# Designing a nanobody against a Microviridae peptidase M15C protein

The target is a peptidase M15C domain-containing protein from unclassified Microviridae.

Target sequence: MSPSQSRSTLKPASEQLKPAPTLGAGLDVLVNWEFLKSPAHREQIHRAVRDGAHPHILVFEAALVHRLAKIGIPMFATEVWRDASRQDMLYVQGHSKARAGQSPHQYGLAVDIVHGVKAWDMPEKSWKMIGHIGKELASMNGIDIMWGGDFKSLWDPAHWEIRDWKTHKDRSKWPIIRQMSQKLRKSVMAAPPM

Starting nanobody (both chains are numbered sequentially): EVQLVESGGGLVQPGGSLRLSCAASGRSIRGYIMGWFRQAPGQEREFVALIGLFGKSTDYSDSAKGRFTISRDNAKNTVYLQMNSLKPEDTGVYFCAARRPSSDAFDYWGQGTQVTVSS

In silico complex, binder last:
Amino acid sequence: MSPSQSRSTLKPASEQLKPAPTLGAGLDVLVNWEFLKSPAHREQIHRAVRDGAHPHILVFEAALVHRLAKIGIPMFATEVWRDASRQDMLYVQGHSKARAGQSPHQYGLAVDIVHGVKAWDMPEKSWKMIGHIGKELASMNGIDIMWGGDFKSLWDPAHWEIRDWKTHKDRSKWPIIRQMSQKLRKSVMAAPPM
Amino acid sequence: EVQLVESGGGLVQPGGSLRLSCAASGRSIRGYIMGWFRQAPGQEREFVALIGLFGKSTDYSDSAKGRFTISRDNAKNTVYLQMNSLKPEDTGVYFCAARRPSSDAFDYWGQGTQVTVSS
């Protein structure tokens, strides 16, 4: 480590390099370039099972994760598709759930996207800004999506689902993704992290 | 791992009030849906109340609605249950619980605090 970096940081304040444009307080707190480039984050990117996912969910995930990565924010999908044979969802002993059982994740019609370091522990303002960005990206890609941060019943800001997902369970009617963006599909479906 | 410890239980006369506290440690509750459950002797554990991230949503069992209020203070890493107009039927062990929004079940539980409502 060399103190010879004094010209960039230790010279008079007026000679300091201009910082990159700020993203605002809600996004600046999420920036972590070191973690974004880490093997741990690469593993996160490839962790979720996506075999049964709707093409629009895959495009949306890739678009949002990529957009935030471009500004140094390491986000990843914690869940995309759940195997239909899951029984642990029904194990909740004696509990009264506000909404029973049927999850859009079981049908490949949802994705949960969180911060690689903070998980769900992001500030509320950060969630709202990510929600705004995600809705814009969905609109730009022609994807009709609902954000869990707009839910009236239980606020779920990591969650994104196809609007009216129960009407989209018939996979034979799903759009074909291979014509939309090969680059985005490759970035989402790349080999396990190194 | 989030760890939960309840307090504030005790003996109270019918019509009285108690405030339960749930102190969390190990991890911030900011990213968890928090809930209260109760279990009377010989009964299954039953839902009482839950509160979503940042307090943006709440839900109550029919028996709690109108009498109990769940709240959270993320800065103190603590969840509360204000119980008013208590009835003998409210007697039981009250548990604090936490779940991630992605989970369909509460995976983290406290040890419980006893509430007894009797004349």

All structures and effects on binding described here are computed predictions, and none has been tested by experiment.

## 1. Pro101 to Phe

Problem: What happens when the binder's CDR3 receives the change Pro101 to Phe?

Solution: The change is expected to reduce affinity, so the starting design remains the current lead. Pro101 rests against target Trp120, whereas the mutant cannot be placed reliably on the target. Phenylalanine may be too bulky here, or the loop may need proline's rigidity.

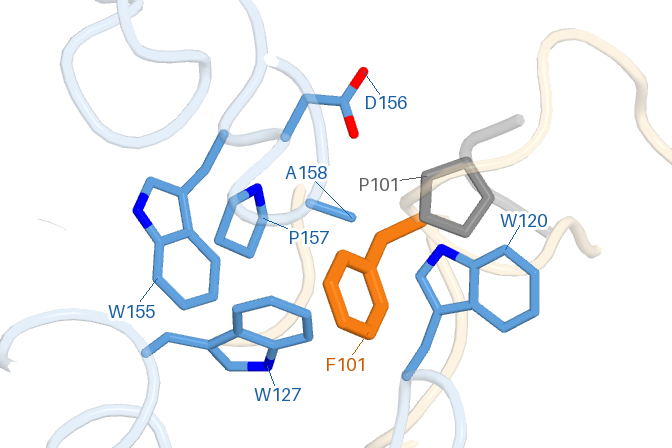
Pro101 to Phe near target Trp120, Trp155 and Pro157, with the old side chain gray, the new one orange and target residues blue. Throughout, dashed lines are the polar contacts of just the one model drawn; the text goes by what most predictions agree on, which may be fewer bonds.

## 2. Gly52 to Phe and Lys56 to Tyr

Problem: How does the binder fare with Gly52 to Phe and Lys56 to Tyr, both in CDR2?

Solution: Affinity is expected to fall, and the lead stands. Gly52 only grazes target Leu154, while Lys56 lies against target Trp155 and forms a salt bridge with Glu124. Tyrosine cannot keep that charge pair, and phenylalanine may crowd the loop, but the mutant's binding mode is uncertain and either change could be responsible.

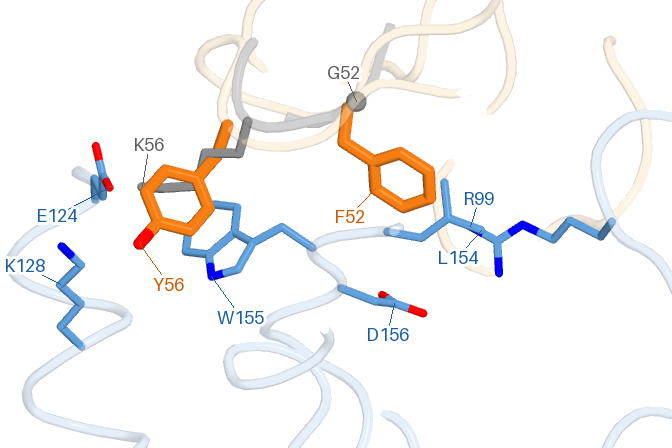
Gly52 to Phe and Lys56 to Tyr near target Glu124, Lys128, Leu154 and Trp155.

## 3. Gly31 to His and Arg99 to Ala

Problem: What follows from Gly31 to His in the binder's CDR1 together with Arg99 to Ala in its CDR3?

Solution: The pair is expected to reduce affinity and is dropped. In the lead, the Gly31 backbone hydrogen-bonds to target Asp121, and binder Arg99 just reaches target Leu154. Histidine might disturb that hydrogen bond, although no dependable model of the mutant shows this.

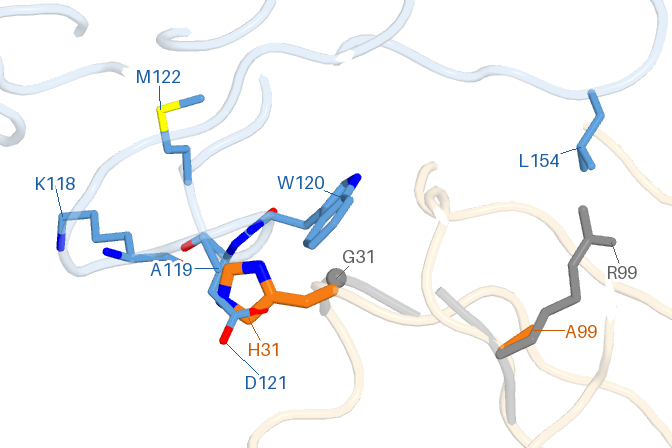
Gly31 to His and Arg99 to Ala, overlaid on the lead's pose near target Trp120, Asp121 and Leu154.

## 4. Phe54 to Tyr and Phe106 to Tyr

Problem: What is the effect of adding hydroxyl groups to the binder through Phe54 to Tyr in CDR2 and Phe106 to Tyr in CDR3?

Solution: Reduced affinity is expected, and neither change is kept. Phe54 sits against target Glu124 and Trp155, while Phe106 brushes target His95. Burying a hydroxyl can be costly, but the mutant's placement is too uncertain to show where either one ends up.

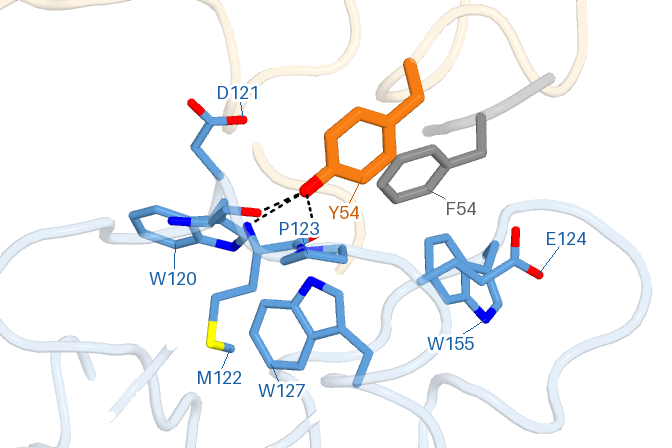
Phe54 to Tyr beside target Pro123, Glu124 and Trp155.

## 5. Arg27 to Gly and Gly31 to Thr

Problem: How do Arg27 to Gly and Gly31 to Thr, both in the binder's CDR1, affect binding?

Solution: They are expected to reduce affinity, leaving the lead unchanged. Both original residues engage target Asp121, Arg27 by a salt bridge and Gly31 through its backbone. The mutant has no trustworthy bound structure, so the lost charge and the added branched side chain are both possible causes.

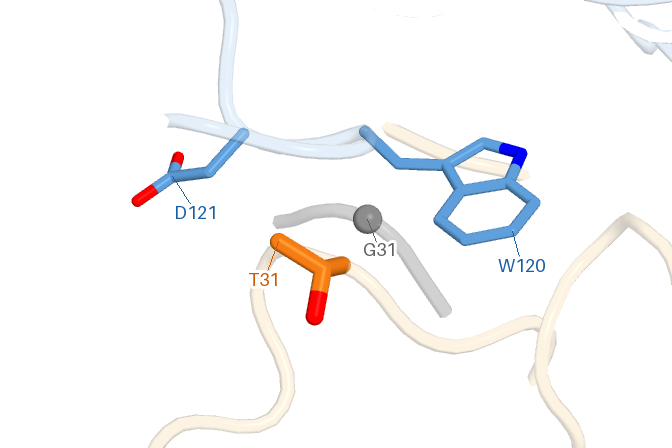
Gly31 to Thr beside target Trp120 and Asp121.

## 6. Phe54 to Tyr

Problem: What does Phe54 to Tyr in the binder's CDR2 do alone?

Solution: This change by itself is expected to reduce affinity, so Phe54 stays. Again the mutant cannot be positioned with confidence. Since only a hydroxyl differs, the surface formed by target Glu124 and Trp155 appears to prefer an unsubstituted ring.

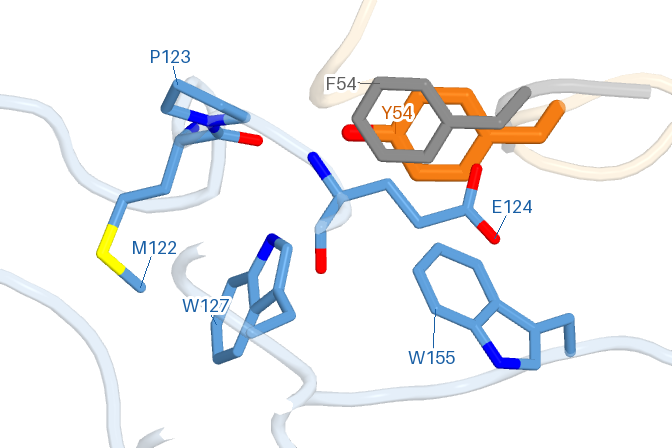
Phe54 to Tyr among target Pro123, Glu124, Trp127 and Trp155.

## 7. Ser57 to Gly

Problem: What happens when Ser57 to Gly removes a side chain from the binder's CDR2?

Solution: The change is expected to enhance affinity greatly, and this mutant becomes the current lead. Ser57 hydrogen-bonds to the backbone of target Ser153 and Trp155 and leans on Leu154, whereas glycine only skims Ser153 and Leu154. However, neighboring binder Lys56 gains a backbone-to-backbone hydrogen bond with target Trp155, suggesting that glycine lets the loop settle more favorably.

Contacts with target Asp121 also shift. Binder Arg30 gains a salt bridge to it, Arg27 and Arg100 lose theirs, and Gly31 loses its hydrogen bond.

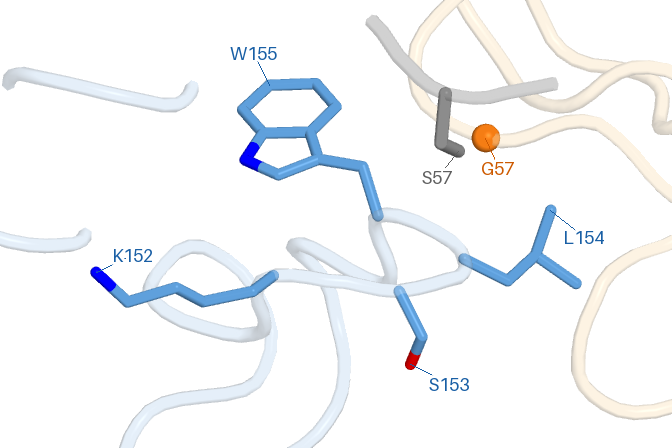
Ser57 to Gly beside target Ser153, Leu154 and Trp155.

## 8. Gly31 to Ile and Phe54 to Ile

Problem: How does the new lead respond to Gly31 to Ile in CDR1 and Phe54 to Ile in CDR2?

Solution: A large reduction in affinity is expected, and the pair is discarded. Gly31 lies at the edge of target Trp120 and Asp121, and Phe54 now covers target Pro123, Glu124 and Trp155. No reliable complex emerges for the mutant. Isoleucine may crowd the first site, substitute poorly for a flat ring at the second, or both.

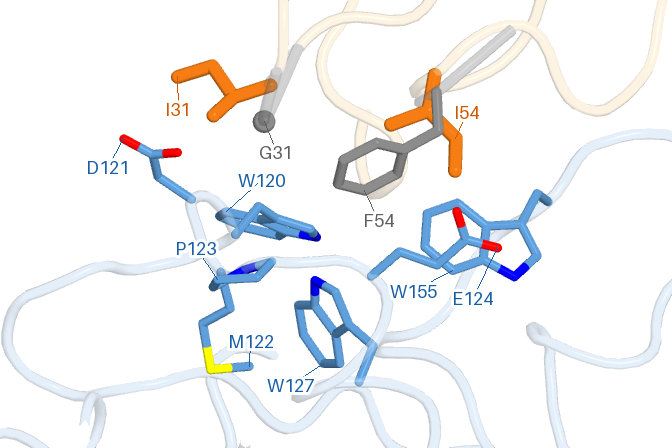
Gly31 to Ile and Phe54 to Ile near target Trp120, Asp121, Glu124 and Trp155.

## 9. Gly31 to Gln and Gly57 to Leu

Problem: What results from Gly31 to Gln in the binder's CDR1 and Gly57 to Leu in its CDR2?

Solution: Affinity is expected to drop sharply, so both glycines remain. Gly31 makes only faint contact with target Trp120 and Asp121, as does Gly57 with target Ser153 and Leu154. The mutant's pose is unresolved, but such glycines may matter for the room or backbone shape they allow.

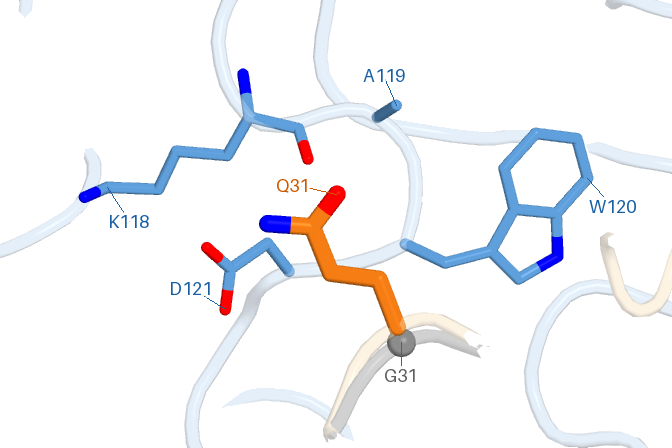
Gly31 to Gln, overlaid on the lead's pose near target Trp120 and Asp121.

## 10. Ser28 to Thr and Ile33 to Val

Problem: How does the binder fare with Ser28 to Thr and Ile33 to Val in CDR1?

Solution: Together they are expected to enhance affinity, and both join Gly57 in the current lead. Thr28 rests on target Asp121, which serine hardly reaches, and the smaller Val33 retains isoleucine's contact with target Leu154.

Elsewhere, binder Leu53 gains contact with target Trp155, and binder Arg100 replaces Arg30 in a salt bridge with target Asp121. Binder Asp59 loses a salt bridge with target Lys97. A better overall fit is plausible, though neither change can be credited separately.

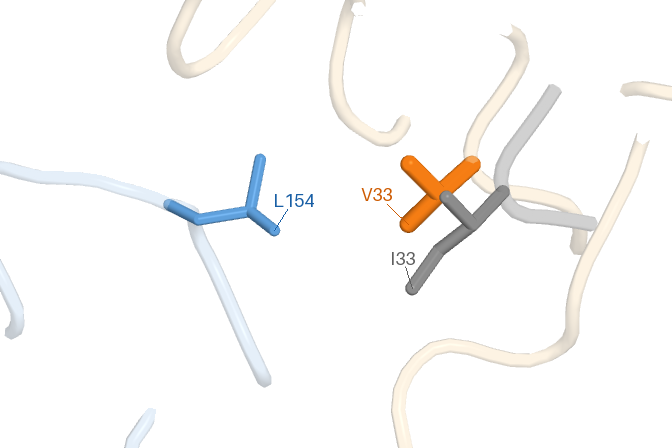
Ile33 to Val beside target Leu154.

## 11. Lys56 to Gly and Gly57 to Ser

Problem: What do Lys56 to Gly and Gly57 to Ser do in the binder's CDR2?

Solution: They are expected to reduce affinity greatly and are not retained. Lys56 lies along target Glu124 and Trp155, making a salt bridge with the first and a backbone hydrogen bond with the second. Gly57 lightly meets target Ser153 and Leu154. The mutant has no convincing pose, but it removes the lysine's charge and reverses the change from mutant 7, and either could hurt.

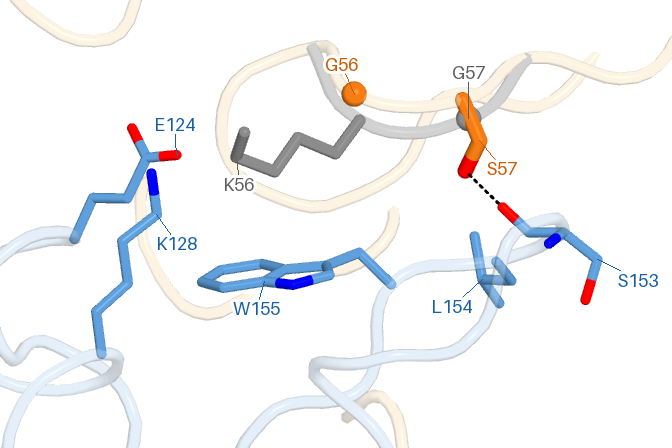
Lys56 to Gly and Gly57 to Ser near target Glu124, Ser153, Leu154 and Trp155.

## 12. Phe54 to Asp

Problem: What is the effect of Phe54 to Asp in the binder's CDR2?

Solution: Much lower affinity is expected, and the lead keeps Phe54. Aspartate still touches target Trp155, but gives up the ring's packing against Pro123 and Glu124 and brings a negative charge close to that glutamate. Repulsion and lost nonpolar contact probably both contribute. Binder Arg30 also loses its hydrogen bond to the backbone of target Asp121.

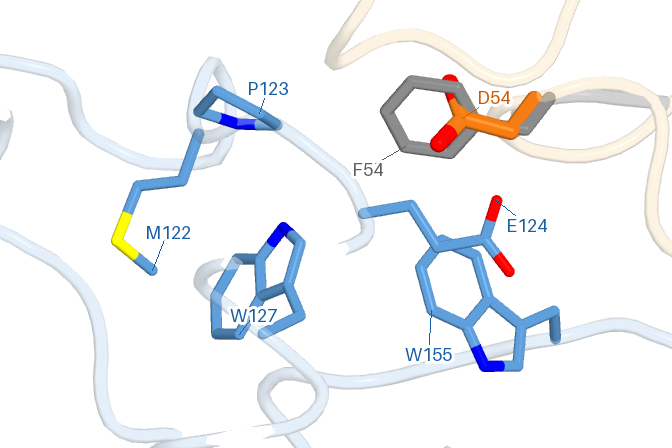
Phe54 to Asp beside target Pro123, Glu124 and Trp155.

## 13. Gly31 to Arg

Problem: How does Gly31 to Arg in the binder's CDR1 affect binding?

Solution: It is expected to reduce affinity substantially, so Gly31 stays. Arginine presses against target Trp120 and Asp121, which glycine scarcely contacts. Binder Arg30 trades its packing and hydrogen bond with Asp121 for a salt bridge, while binder Arg100 loses its own bridge there. Binder Phe47 and Asp59 gain contacts with target Lys97. The disturbance around Asp121 may outweigh these gains.

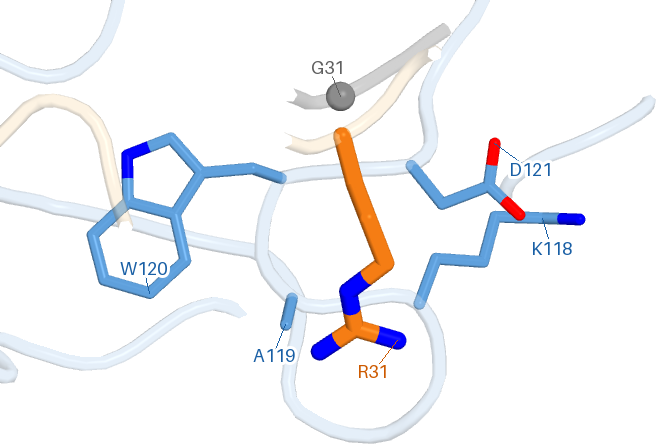
Gly31 to Arg near target Lys118, Trp120 and Asp121.

## 14. Gly31 to Tyr and Lys56 to Val

Problem: What follows from Gly31 to Tyr in the binder's CDR1 combined with Lys56 to Val in its CDR2?

Solution: A steep fall in affinity is expected, and the lead is unchanged. Tyrosine adds bulk where Gly31 skirts target Trp120 and Asp121, and valine cannot reproduce lysine's salt bridge with target Glu124. Without a credible bound model of the mutant, both explanations remain tentative.

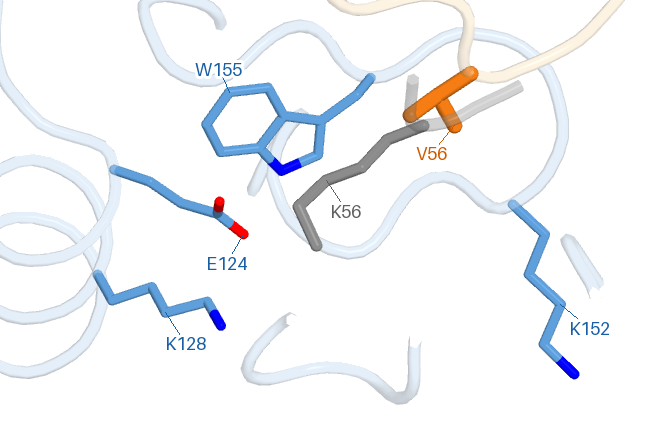
Lys56 to Val near target Glu124, Lys128 and Trp155.

## 15. Phe54 to Tyr and Ser102 to Thr

Problem: How does the lead respond to Phe54 to Tyr in CDR2 and Ser102 to Thr in CDR3?

Solution: The pair is expected to reduce affinity greatly and is set aside. Tyr54 keeps the ring's contacts with target Pro123, Glu124 and Trp155 and adds hydrogen bonds to the backbone of Met122 and Glu124. Thr102 sits against target Asp112 and Trp120, which serine only grazes. These contacts do not explain the result, although its direction agrees with mutant 6.

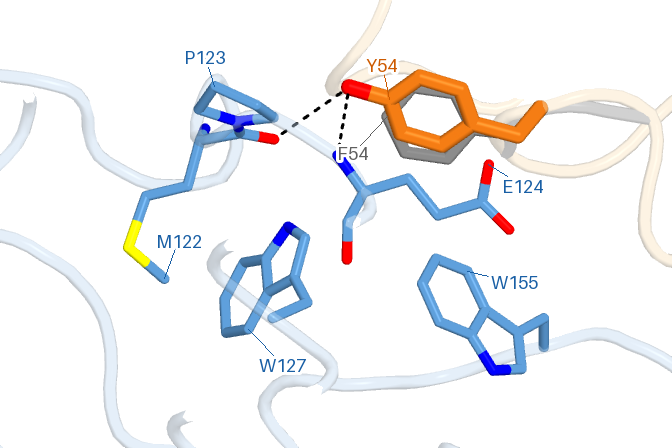
Phe54 to Tyr near target Met122, Pro123, Glu124 and Trp155.

## 16. Arg30 to Trp and Phe54 to Pro

Problem: What results from Arg30 to Trp in the binder's CDR1 and Phe54 to Pro in its CDR2?

Solution: Affinity is expected to be far lower, and neither change carries forward. Arg30 lies against target Asp121 and hydrogen-bonds to its backbone, while Phe54 covers target Pro123, Glu124 and Trp155. The mutant's placement is uncertain. Proline removes the aromatic ring and may distort CDR2, but tryptophan's share is unknown.

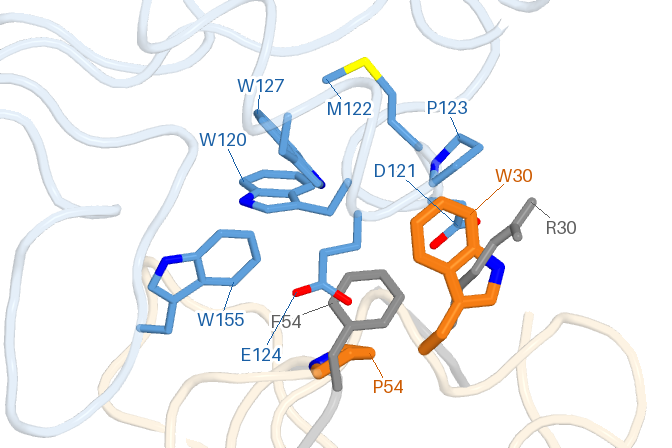
Arg30 to Trp and Phe54 to Pro, overlaid on the lead's pose near target Asp121, Pro123, Glu124 and Trp155.

## 17. Arg30 to Met and Ser102 to Asn

Problem: What happens with Arg30 to Met in the binder's CDR1 and Ser102 to Asn in its CDR3?

Solution: Enhanced affinity is expected, making this mutant the current lead. Met30 gives up arginine's hydrogen bond but lies against both Asp121 and Met122 of the target. Asn102 settles on target Trp120, replacing serine's glancing contacts with Arg82, Asp112 and Trp120. A flexible nonpolar chain may suit Met122, and a flat amide may suit the tryptophan ring, but the two effects are not separated.

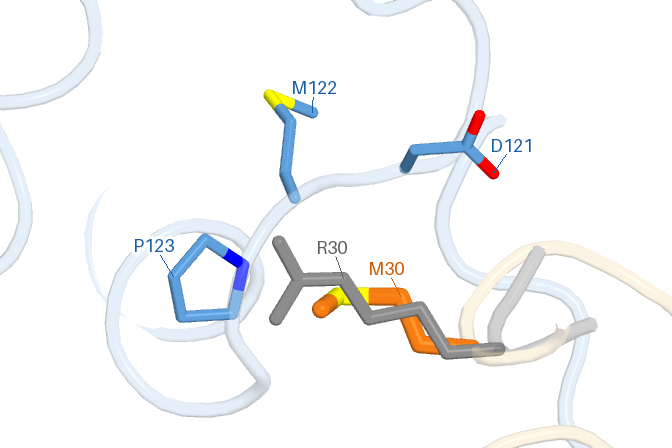
Arg30 to Met beside target Asp121, Met122 and Pro123.

## 18. Gly52 to Tyr

Problem: What does Gly52 to Tyr do in the binder's CDR2?

Solution: The change is expected to reduce affinity, so the lead keeps Gly52. Tyrosine makes fuller contact with target Leu154 than glycine does, but binder Val33 loses its contact with that leucine. Binder Asp104 also loses its hydrogen bond and packing with target Ser96. The ring seems to win its place at the expense of existing interactions.

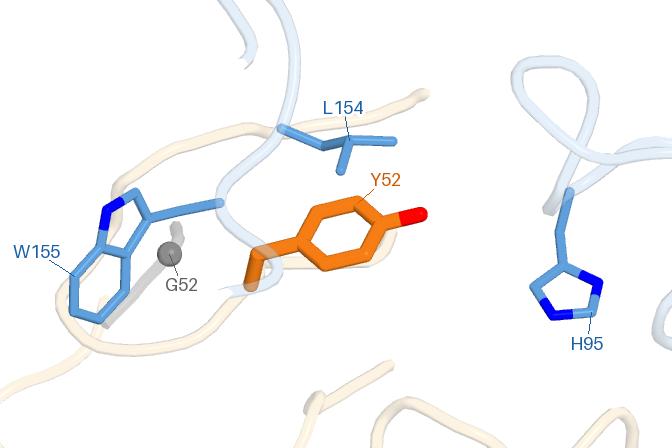
Gly52 to Tyr near target His95, Leu154 and Trp155.

## The resulting design and what the target wants

The best design overall is mutant 17, which is expected to have much higher affinity than the starting nanobody and has a confidently modeled interface. It carries Ser28 to Thr, Arg30 to Met, Ile33 to Val, Ser57 to Gly and Ser102 to Asn.

Final sequence: EVQLVESGGGLVQPGGSLRLSCAASGRTIMGYVMGWFRQAPGQEREFVALIGLFGKGTDYSDSAKGRFTISRDNAKNTVYLQMNSLKPEDTGVYFCAARRPNSDAFDYWGQGTQVTVSS

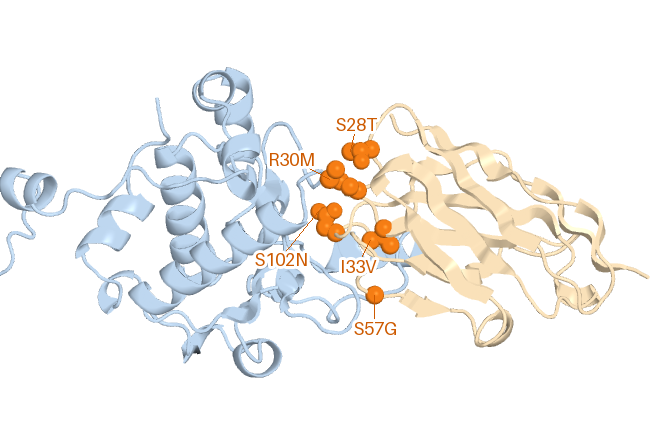
The final complex, with the target pale blue, the binder pale orange and side chains that differ from the start as orange spheres.

The predictions favor a binder that surrounds target Asp121 and covers Trp120. Positively charged Arg27 and Arg100 on the binder form salt bridges with the aspartate, Gly31 offers it a backbone hydrogen bond, and Thr28 and Met30 add packing. Binder Arg100, Pro101 and Asn102 lie against the tryptophan, while Asp104 and Ala105 hydrogen-bond to target Ser96 and His95, respectively.

Around target Leu154 and Trp155, the models favor nonpolar side chains at binder positions 33 and 53 and a plain aromatic ring at 54. Binder Lys56 supplies a positive charge for target Glu124, although it is never changed alone. Glycine at binder position 57 gives the clearest predicted gain from a single change.

The predictions argue against adding side chains at binder Gly31 or Gly57, placing large rings at 52 or 101, and putting a hydroxyl or negative charge at 54. Extra contacts alone are a poor guide to predicted affinity here, and glycines that hardly meet the target can be well worth keeping.